Interviewer: The target is regulatory protein RecX from Agrobacterium fabrum: MEFDGEAQAVEPTSRMLSWARNSALYRLQQRMMTEKQLRDAIMRKAREKFEDIGPAQVKALGEFAVTFAYGIKALDDTAYAEITVRSGQRSGKSKRGLAQKLQIKGVARETATAALQETNDLVAAVIFARKRAFGPYRRVEPDEKRKAKEFSAFARNGFSFEIGAKVMAMTTEEAEDILSDAPL

The starting minibinder is: SEVERTLALVKKYNDQWIEALFRERERIAYANGREDDRDVDEEVDGNPEVKELDGKRSAALRKWWRLLAQ

Modelled complex:
């Protein structure tokens, strides 16, 4: 320990630590959060709240809040990912869209990959089509403008060209068979 | 064949368009903070690369359908 104080000289004050605990509690009561969401939120707010706070103190408050939250069992990125994926599958979200959501929320790549392991984009795309009245769920015959809109919607929501094209060409019976076979 | 070449262009621009969309969503989401769940697609659609690729993708798609209809 050659520079005894440098990593430790800029400790959070007792007031800062009390604030970080209370801020973490407040945020965790409102919604489920990932470890990185909580850390980032605390660090950002600490910089706004304490005008003379240093970078080391900000980082220490983020780590303190995360450690505290784990101690009260309020953080679980695996559970966060599993809940997010399950809800997303039922609402017609693609694997790619869910993967990006988990990445943005700060879930580690390996945790996200495990949660996404059993997703089925064909099933999700059929659910998506049903919700939007696309493909087999259309109420009127599509013109070329409508078909282009549907292809764009599938692609924008992270479905492959092949999946989007397949669902757009399905009959209603085929689509319902896919949903009835799904373990959702 | 021209049908096959046109389909390849559709897939190419579709993939590029999706990549640009998802990259811009990521950029805006990080700027807004991880806890922000706002829909940002209007901002994403304003990105010049996204617009350009959407145009190329749409043109290739219309051509492909025209070829299939013949």
């Amino acid at each position: 320990m050659e520079f005894d104080g440098e990593a430790q000289a800029v400790e959070p004050t007792s007031r800062m630590l009390s604030w970080a605990r209370n801020s973490a509690l407040y945020r965790l009561q409102q919604r489920m959060m990932t470890e990185k969401q909580l850390r980032d939120a605390i660090m950002r707010k600490a910089r706004e709240k304490f005008e003379d706070i240093g970078p080391a103190q900000v980082k220490a408050l983020g780590e303190f809040a995360v450690t505290f939250a784990y101690g009260i069992k309020a953080l679980d990125d695996t559970a966060y990912a599993e809940i997010t994926v399950r809800s997303g599958q039922r609402s017609g979200k693609s694997k790619r869209g869910l993967a990006q959501k988990l990445q943005i929320k700060g879930v580690a790549r390996e945790t996200a990959t495990a949660a996404l392991q059993e997703t089925n984009d064909l099933v999700a795309a059929v659910i998506f089509a049903r919700k939007r009245a696309f493909g087999p769920y259309r109420r009127v015959e599509p013109d070329e403008k409508r078909k282009a809109k549907e292809f764009s919607a599938f692609a924008r929501n992270g479905f492959s060209f092949e999946i989007g094209a397949k669902v757009m060409a399905m009959t209603t019976e085929e689509a319902e068979d896919i949903l009835s076979d799904a373990p959702l | 064949s021209e049908v096959e070449r046109t389909l390849a262009l559709v897939k190419k621009y579709n993939d590029q368009w999706i990549e640009a969309l998802f990259r811009e969503r990521e950029r805006i989401a990080y700027a807004n903070g991880r806890e922000d769940d706002r829909d940002v697609d209007e901002e994403v659609d304003g990105n010049p690369e996204v617009k350009e690729l959407d145009g190329k993708r749409s043109a290739a798609l219309r051509k492909w359908w025209r070829l299939l209809a013949q």

None of these binders has been made or tested, so every structure and binding outcome is a computed prediction.

Binder loop residue E35 forms a salt bridge with target R44 and a backbone hydrogen bond to target R31. Would E35→Q be an upgrade for binding?

Designer: No, the prediction is more of a wash, so the start remains the incumbent. Glutamine holds no steady contact, while binder D36 settles against target K101 and K105. The loop seems able to trade one contact for another.

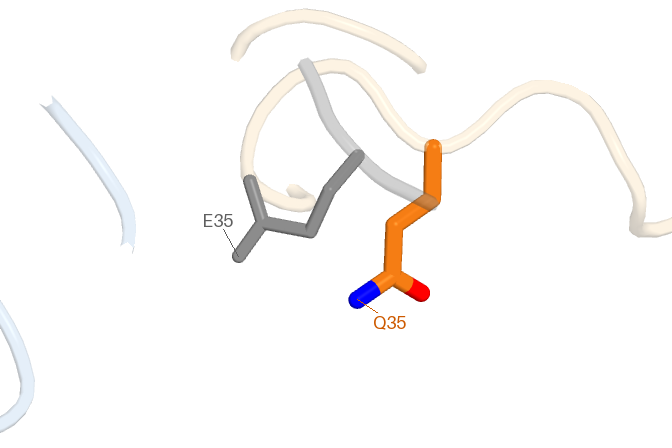
E35→Q, with the old binder overlaid on the new pose and no target residue near enough to draw; close-ups show old side chains gray, new ones orange and target residues blue. The close-ups each come from a single predicted structure, whose polar contacts are dashed; only those that persist from model to model count as bonds in the text.

Interviewer: In binder helix 1, N14 grazes target A155 and F161, L21 rests on target R156, and R23 has no steady partner. Do N14→T, L21→S and R23→K together reduce affinity?

Designer: Yes, predicted affinity drops sharply. T14 only brushes A155, the other two hold no steady contact, and binder R25 loses its hydrogen bond to the R156 backbone. That loss may matter, but no single mutation can be blamed.

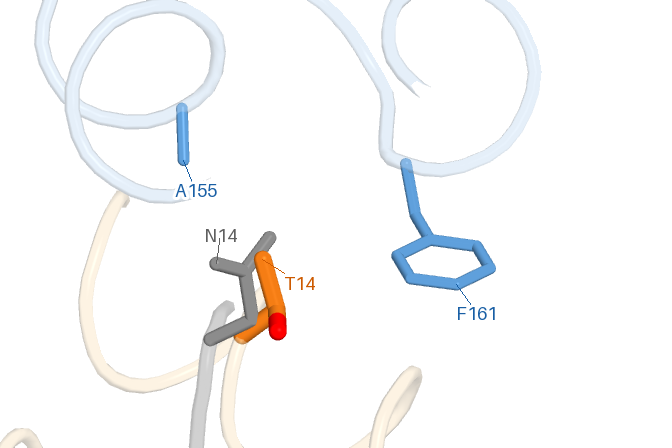
N14→T beside target A155 and F161.

Interviewer: Binder Y30 lies against target I104, D45 pairs with target R156, and W65 covers target K147, A148 and F151. Say what Y30→Q, D45→W and W65→T do to the interaction.

Designer: They loosen it greatly in the model. Q30 lets go of I104, W45 only skims R156, and T65 swaps its packing for a hydrogen bond to target E144. Losing two aromatic contacts is a plausible cause.

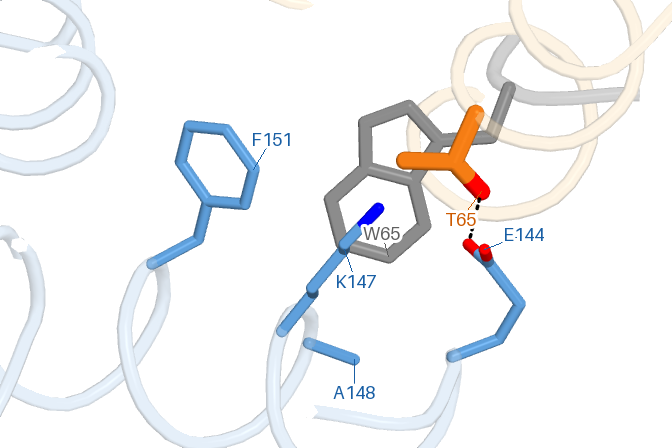
W65→T with target E144, K147, A148 and F151.

Interviewer: Binder F22 nestles among target R96, G97, Q100 and G158, R57 hydrogen-bonds to target S152, and W65 covers the patch around target F151. Is binding gained or reduced with F22→I, R57→L and W65→F?

Designer: Reduced, by a large predicted margin. I22 keeps only a backbone hydrogen bond to Q100, and L57 hardly reaches S152. F65 still covers its patch, adding target E144 and M168. The lost packing at 22 may contribute, though this mutant cannot separate the effects.

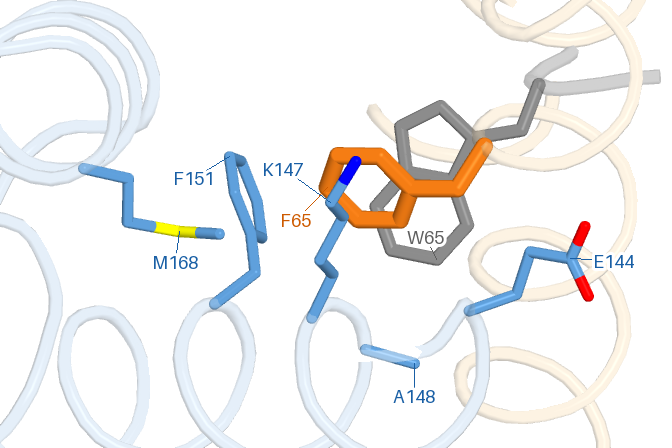
W65→F with target E144, K147, A148, F151 and M168.

Interviewer: Binder R34 contacts target K36, Q37 and I104 through G106, and bridges to target D40. Binder E35 and D45 pair with target R44 and R156, respectively. How's binding affected by R34→G, E35→D and D45→K?

Designer: It isn't, really, according to the prediction. All three salt bridges vanish, while binder D36 picks up target I104 and K105. Exposed charge pairs compete with water, which may explain why they seem worth so little here.

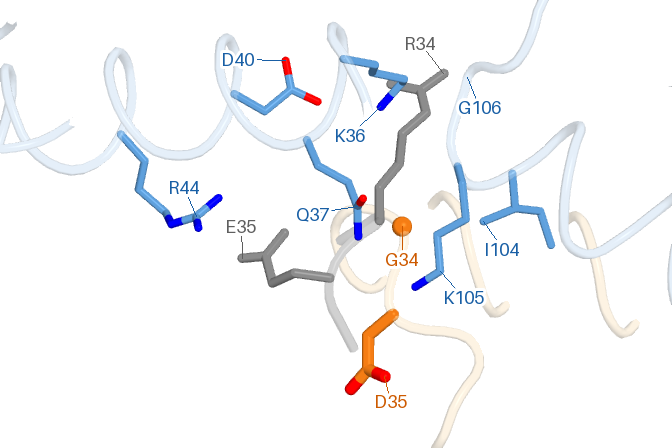
R34→G and E35→D with target K36, Q37, D40, R44, I104, K105 and G106.

Interviewer: Binder E19 pairs with target R96, G33 grazes target R44, and R34 has that network around target D40 and I104. Suppose someone swaps in E19→K, G33→Q and R34→L. Is that an upgrade?

Designer: No, it is computed to be about even. K19 loses the salt bridge, Q33 has no steady partner, and L34 touches only I104. Binder D36 now engages target R31 and Q37, perhaps compensating.

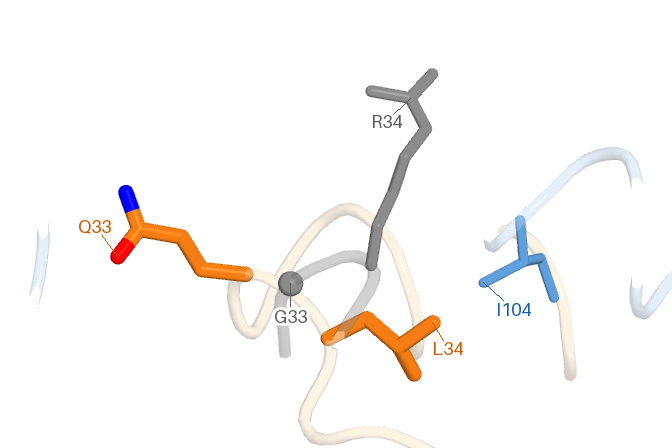
R34→L and G33→Q near target I104, with the old binder overlaid on the new pose.

Interviewer: D41, in binder helix 2, forms a salt bridge with target R156. Does D41→Q reduce affinity?

Designer: No, predicted affinity seems steady. Glutamine still leans on R156. The charge is apparently dispensable, possibly because binder D45 also pairs with that arginine.

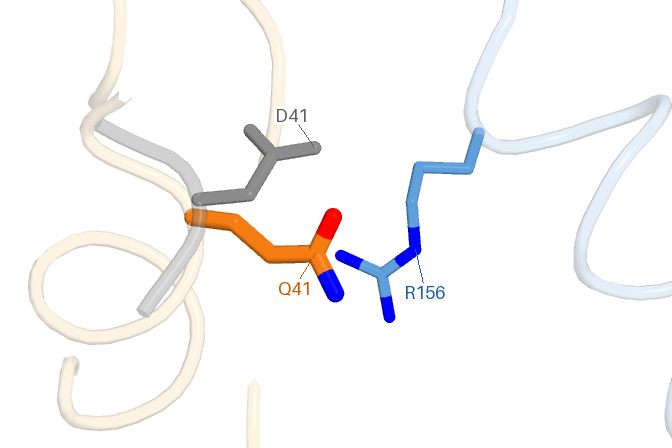
D41→Q beside target R156.

Interviewer: W65, in binder helix 3, spans target K147, A148 and F151. Say what W65→V alone does to the interaction.

Designer: It loosens the modelled interaction. Valine touches target E144, K147 and F151 but misses A148. A small branched side chain probably cannot replace the broad indole surface, and valine also suits helices less well.

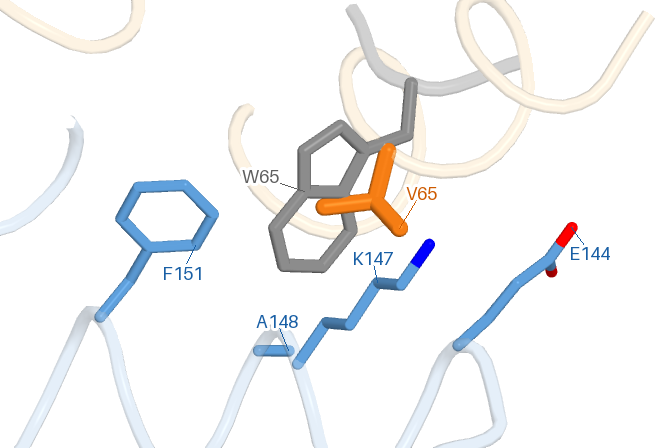
W65→V with target E144, K147, A148 and F151.

Interviewer: Binder N14 brushes target A155 and F161, I18 sits against target R96 and A155, and L21 meets target R156. Is binding gained or reduced with N14→I, I18→Q and L21→D?

Designer: Reduced, the prediction says, so the start is still the incumbent. Yet I14 rests on F161, D21 pairs with R156, and Q18 hydrogen-bonds to R96 and the backbone of target A155 and F159. These contacts don't explain the decline, though stripping water from polar groups may cost more than their new bonds repay.

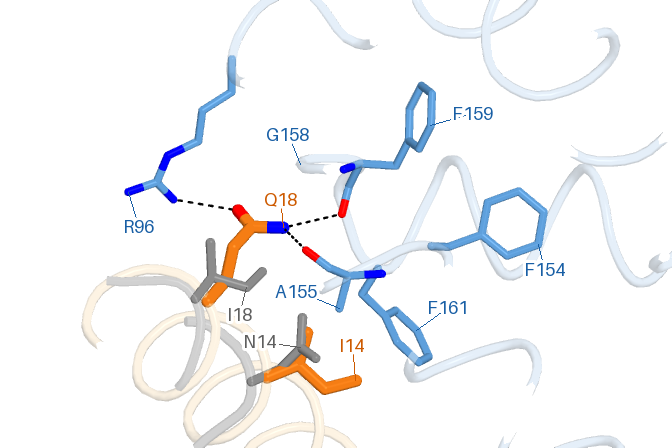
I18→Q and N14→I with target R96, F154, A155, G158, F159 and F161.

Interviewer: W17, in binder helix 1, presses against target S152, A155 and R156. How's binding affected by W17→L?

Designer: Positively, though the predicted gain is slight, and this mutant becomes the incumbent. Leucine only grazes A155, but binder N14 and L61 now meet target F161, and binder I18 reaches target G158. Removing the bulky ring may let the surrounding residues seat more closely.

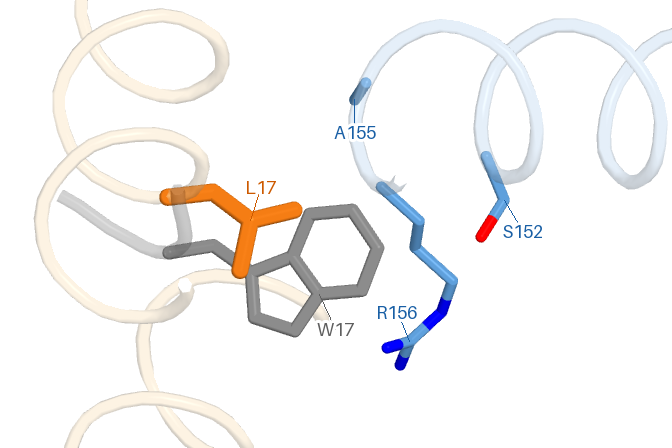
W17→L with target S152, A155 and R156.

Interviewer: One turn along, binder L21 lies against target R156. Would adding L21→S be an upgrade?

Designer: Yes, a predicted upgrade, and it is carried forward with L17. Serine still touches R156, binder L17 and D45 settle onto target A155 and R156 respectively, and binder D41 pairs with target R132. A smaller residue may allow a snugger fit. The same mutation appears in an earlier, much poorer triple mutant that retains W17, so its value probably depends on its neighbours.

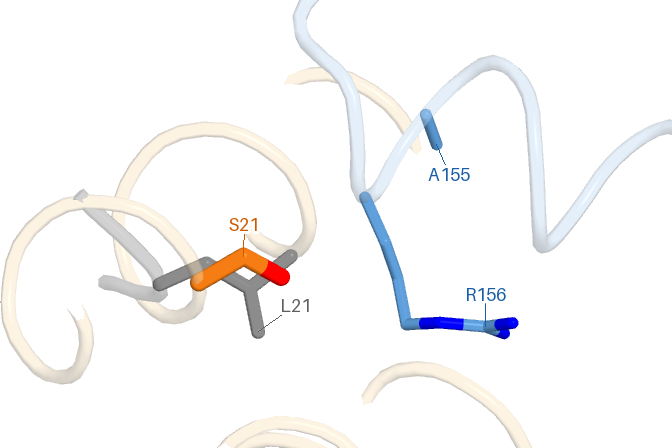
L21→S with target A155 and R156.

Interviewer: In this incumbent, binder R34 touches target I104 and the like-charged target K36. Does R34→Y reduce affinity?

Designer: No, computed affinity stays level, and the incumbent stands. Tyrosine keeps I104, hydrogen-bonds to K36 and makes a backbone hydrogen bond to target K105. Relieving the apparent repulsion seems insufficient for a gain.

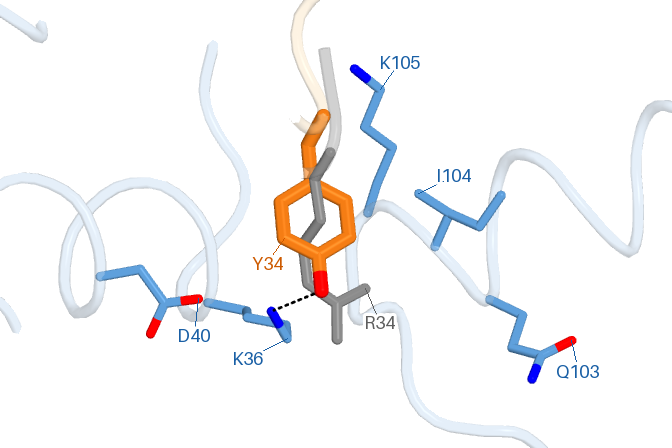
R34→Y with target K36, D40, Q103, I104 and K105.

Interviewer: S58, in binder helix 3, just reaches target A148. Say what S58→E does to the interaction.

Designer: Nothing notable; the modelled interaction holds. Glutamate makes fuller contact with A148, while binder K11 and E19 lose their salt bridges to target E162 and R96. Gains and losses may cancel.

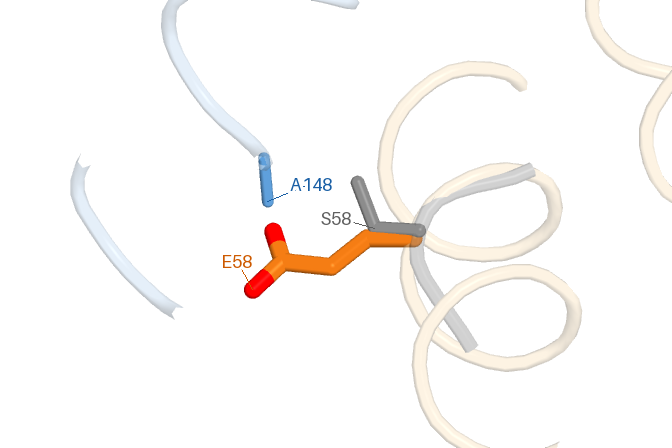
S58→E beside target A148.

Interviewer: Binder I18 fits against target A155 and G158, D45 pairs with target R156, and D54 hydrogen-bonds to target S152. Is binding gained or reduced with I18→T, D45→M and D54→M?

Designer: Greatly reduced in the prediction. The mutant cannot be placed reliably on the target, so its contacts are unknown. Shrinking a central hydrophobic residue while removing two acids near a basic surface could be responsible, but that is conjecture.

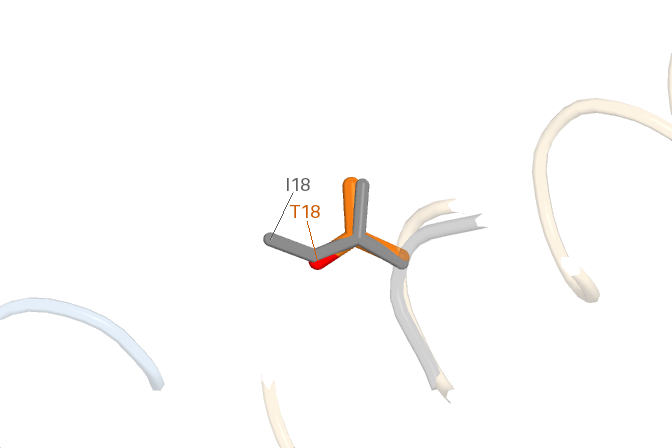
I18→T, with the old binder overlaid on the new pose and no target residue near enough to draw.

Interviewer: Binder L7 touches target F161, F22 lies among target R96, G97, Q100, N157 and G158, and D45 bridges to target R156. How's binding affected by L7→W, F22→L and D45→T?

Designer: Very negatively, as modelled. W7 keeps F161, but binder V10 loses it. L22 retains only R96 and Q100, and T45 touches R156 without a salt bridge. Crowding at 7 and poorer filling at 22 are both plausible causes.

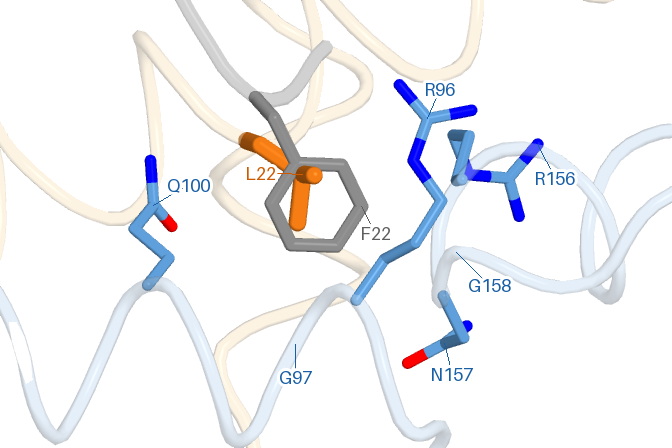
F22→L with target R96, G97, Q100, R156, N157 and G158.

Interviewer: Back to binder R34, beside target K36 and I104. Suppose someone swaps in R34→L alone. Is that an upgrade?

Designer: No, more of a wash in predicted binding. Leucine contacts target K36, Q37, D40 and I104, with backbone hydrogen bonds to target Q37 and K105. Extra contacts at this loop position seem to buy little.

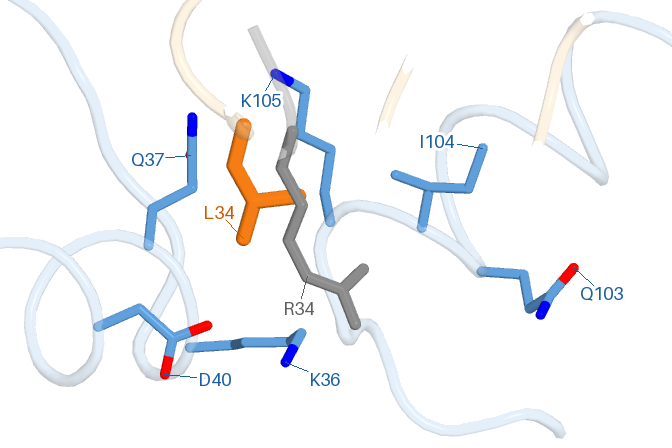
R34→L with target K36, Q37, D40, Q103, I104 and K105.

Interviewer: Binder E19 pairs with target R96, R34 sits by target K36 and I104, and binder D36 has no steady partner. Do E19→D, R34→G and D36→T reduce affinity?

Designer: No, predicted affinity increases, and all three join the incumbent. D19 keeps the salt bridge, G34 makes a backbone hydrogen bond to target K105, and T36 tucks against target K101, I104 and K105. Glycine's flexibility may help threonine reach that patch, although no mutant isolates either contribution.

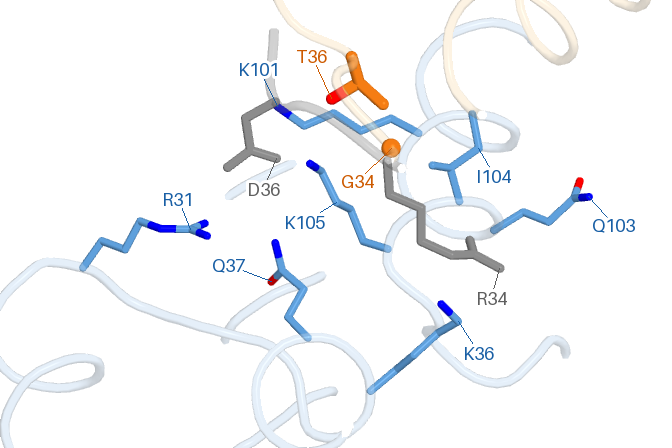
R34→G and D36→T with target R31, K36, Q37, K101, Q103, I104 and K105.

Interviewer: E26, in binder helix 1, hydrogen-bonds to target Q103. Say what E26→N does to the interaction.

Designer: Nothing notable; it is expected to hold, and the incumbent stays. The shorter asparagine loses that bond and only skims target Q100 and I104, suggesting that the bond contributes little.

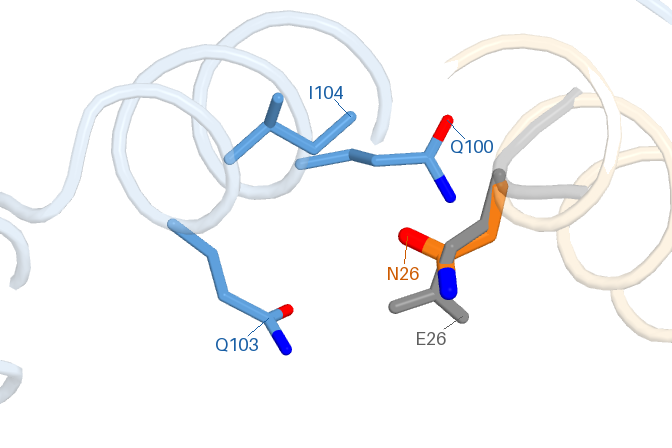
E26→N with target Q100, Q103 and I104.

Interviewer: D45, in binder helix 2, rests against target R156 and forms a salt bridge with it. Is binding gained or reduced with D45→W?

Designer: Neither; predicted binding is about unchanged, so D45 stays. Tryptophan lies against R156, and binder D41 loses its bridge to target R132. Aromatic contact with the arginine may substitute for the charge pair.

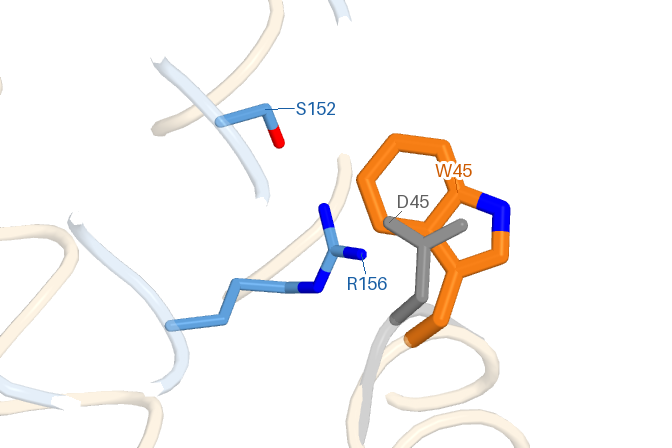
D45→W with target S152 and R156.

Interviewer: Which design comes out best overall?

Designer: The incumbent carrying W17→L, E19→D, L21→S, R34→G and D36→T. It is predicted to bind far better than the start, with a confidently modelled interface.

Its sequence is: SEVERTLALVKKYNDQLIDASFRERERIAYANGGETDRDVDEEVDGNPEVKELDGKRSAALRKWWRLLAQ

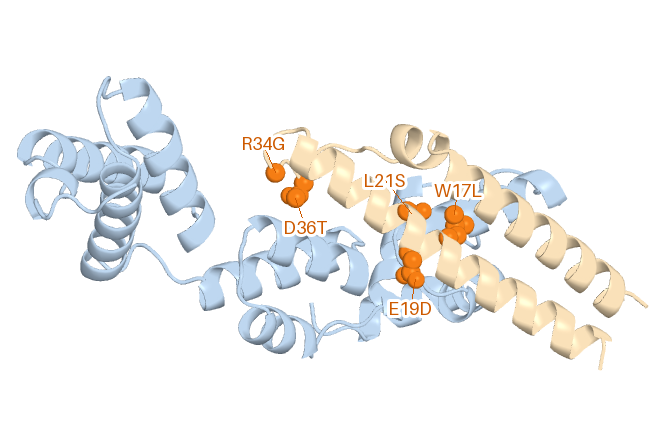
The whole final complex, with the target pale blue, the binder pale orange and side chains that differ from the start as orange spheres.

Interviewer: What does this target want from a binder?

Designer: The predictions favor close hydrophobic packing from helices 1 and 3. Binder L7, V10 and L61 gather around target F161, I18 covers target A155 and G158, F22 lies by target G97 and Q100, and W65 spreads over target K147 and F151. The case for a large ring at 65 is the most direct, since valine alone is a setback. Every mutant replacing I18 or F22 also fares worse, but always with other mutations present.

Facing target A155 and R156, the predictions favor less bulk, with leucine at binder position 17 and, alongside it, serine at 21. They also favor glycine at 34 and threonine at 36, near target I104 and K105, as a set with aspartate at 19 opposite target R96.

Individual polar contacts from binder positions 26, 35, 41 and 45 look replaceable, and position 34 accepts varied side chains. The modelled results argue against shrinking the aromatic residues at 22 and 65, making 18 polar, or assuming that more hydrogen bonds and salt bridges mean tighter binding.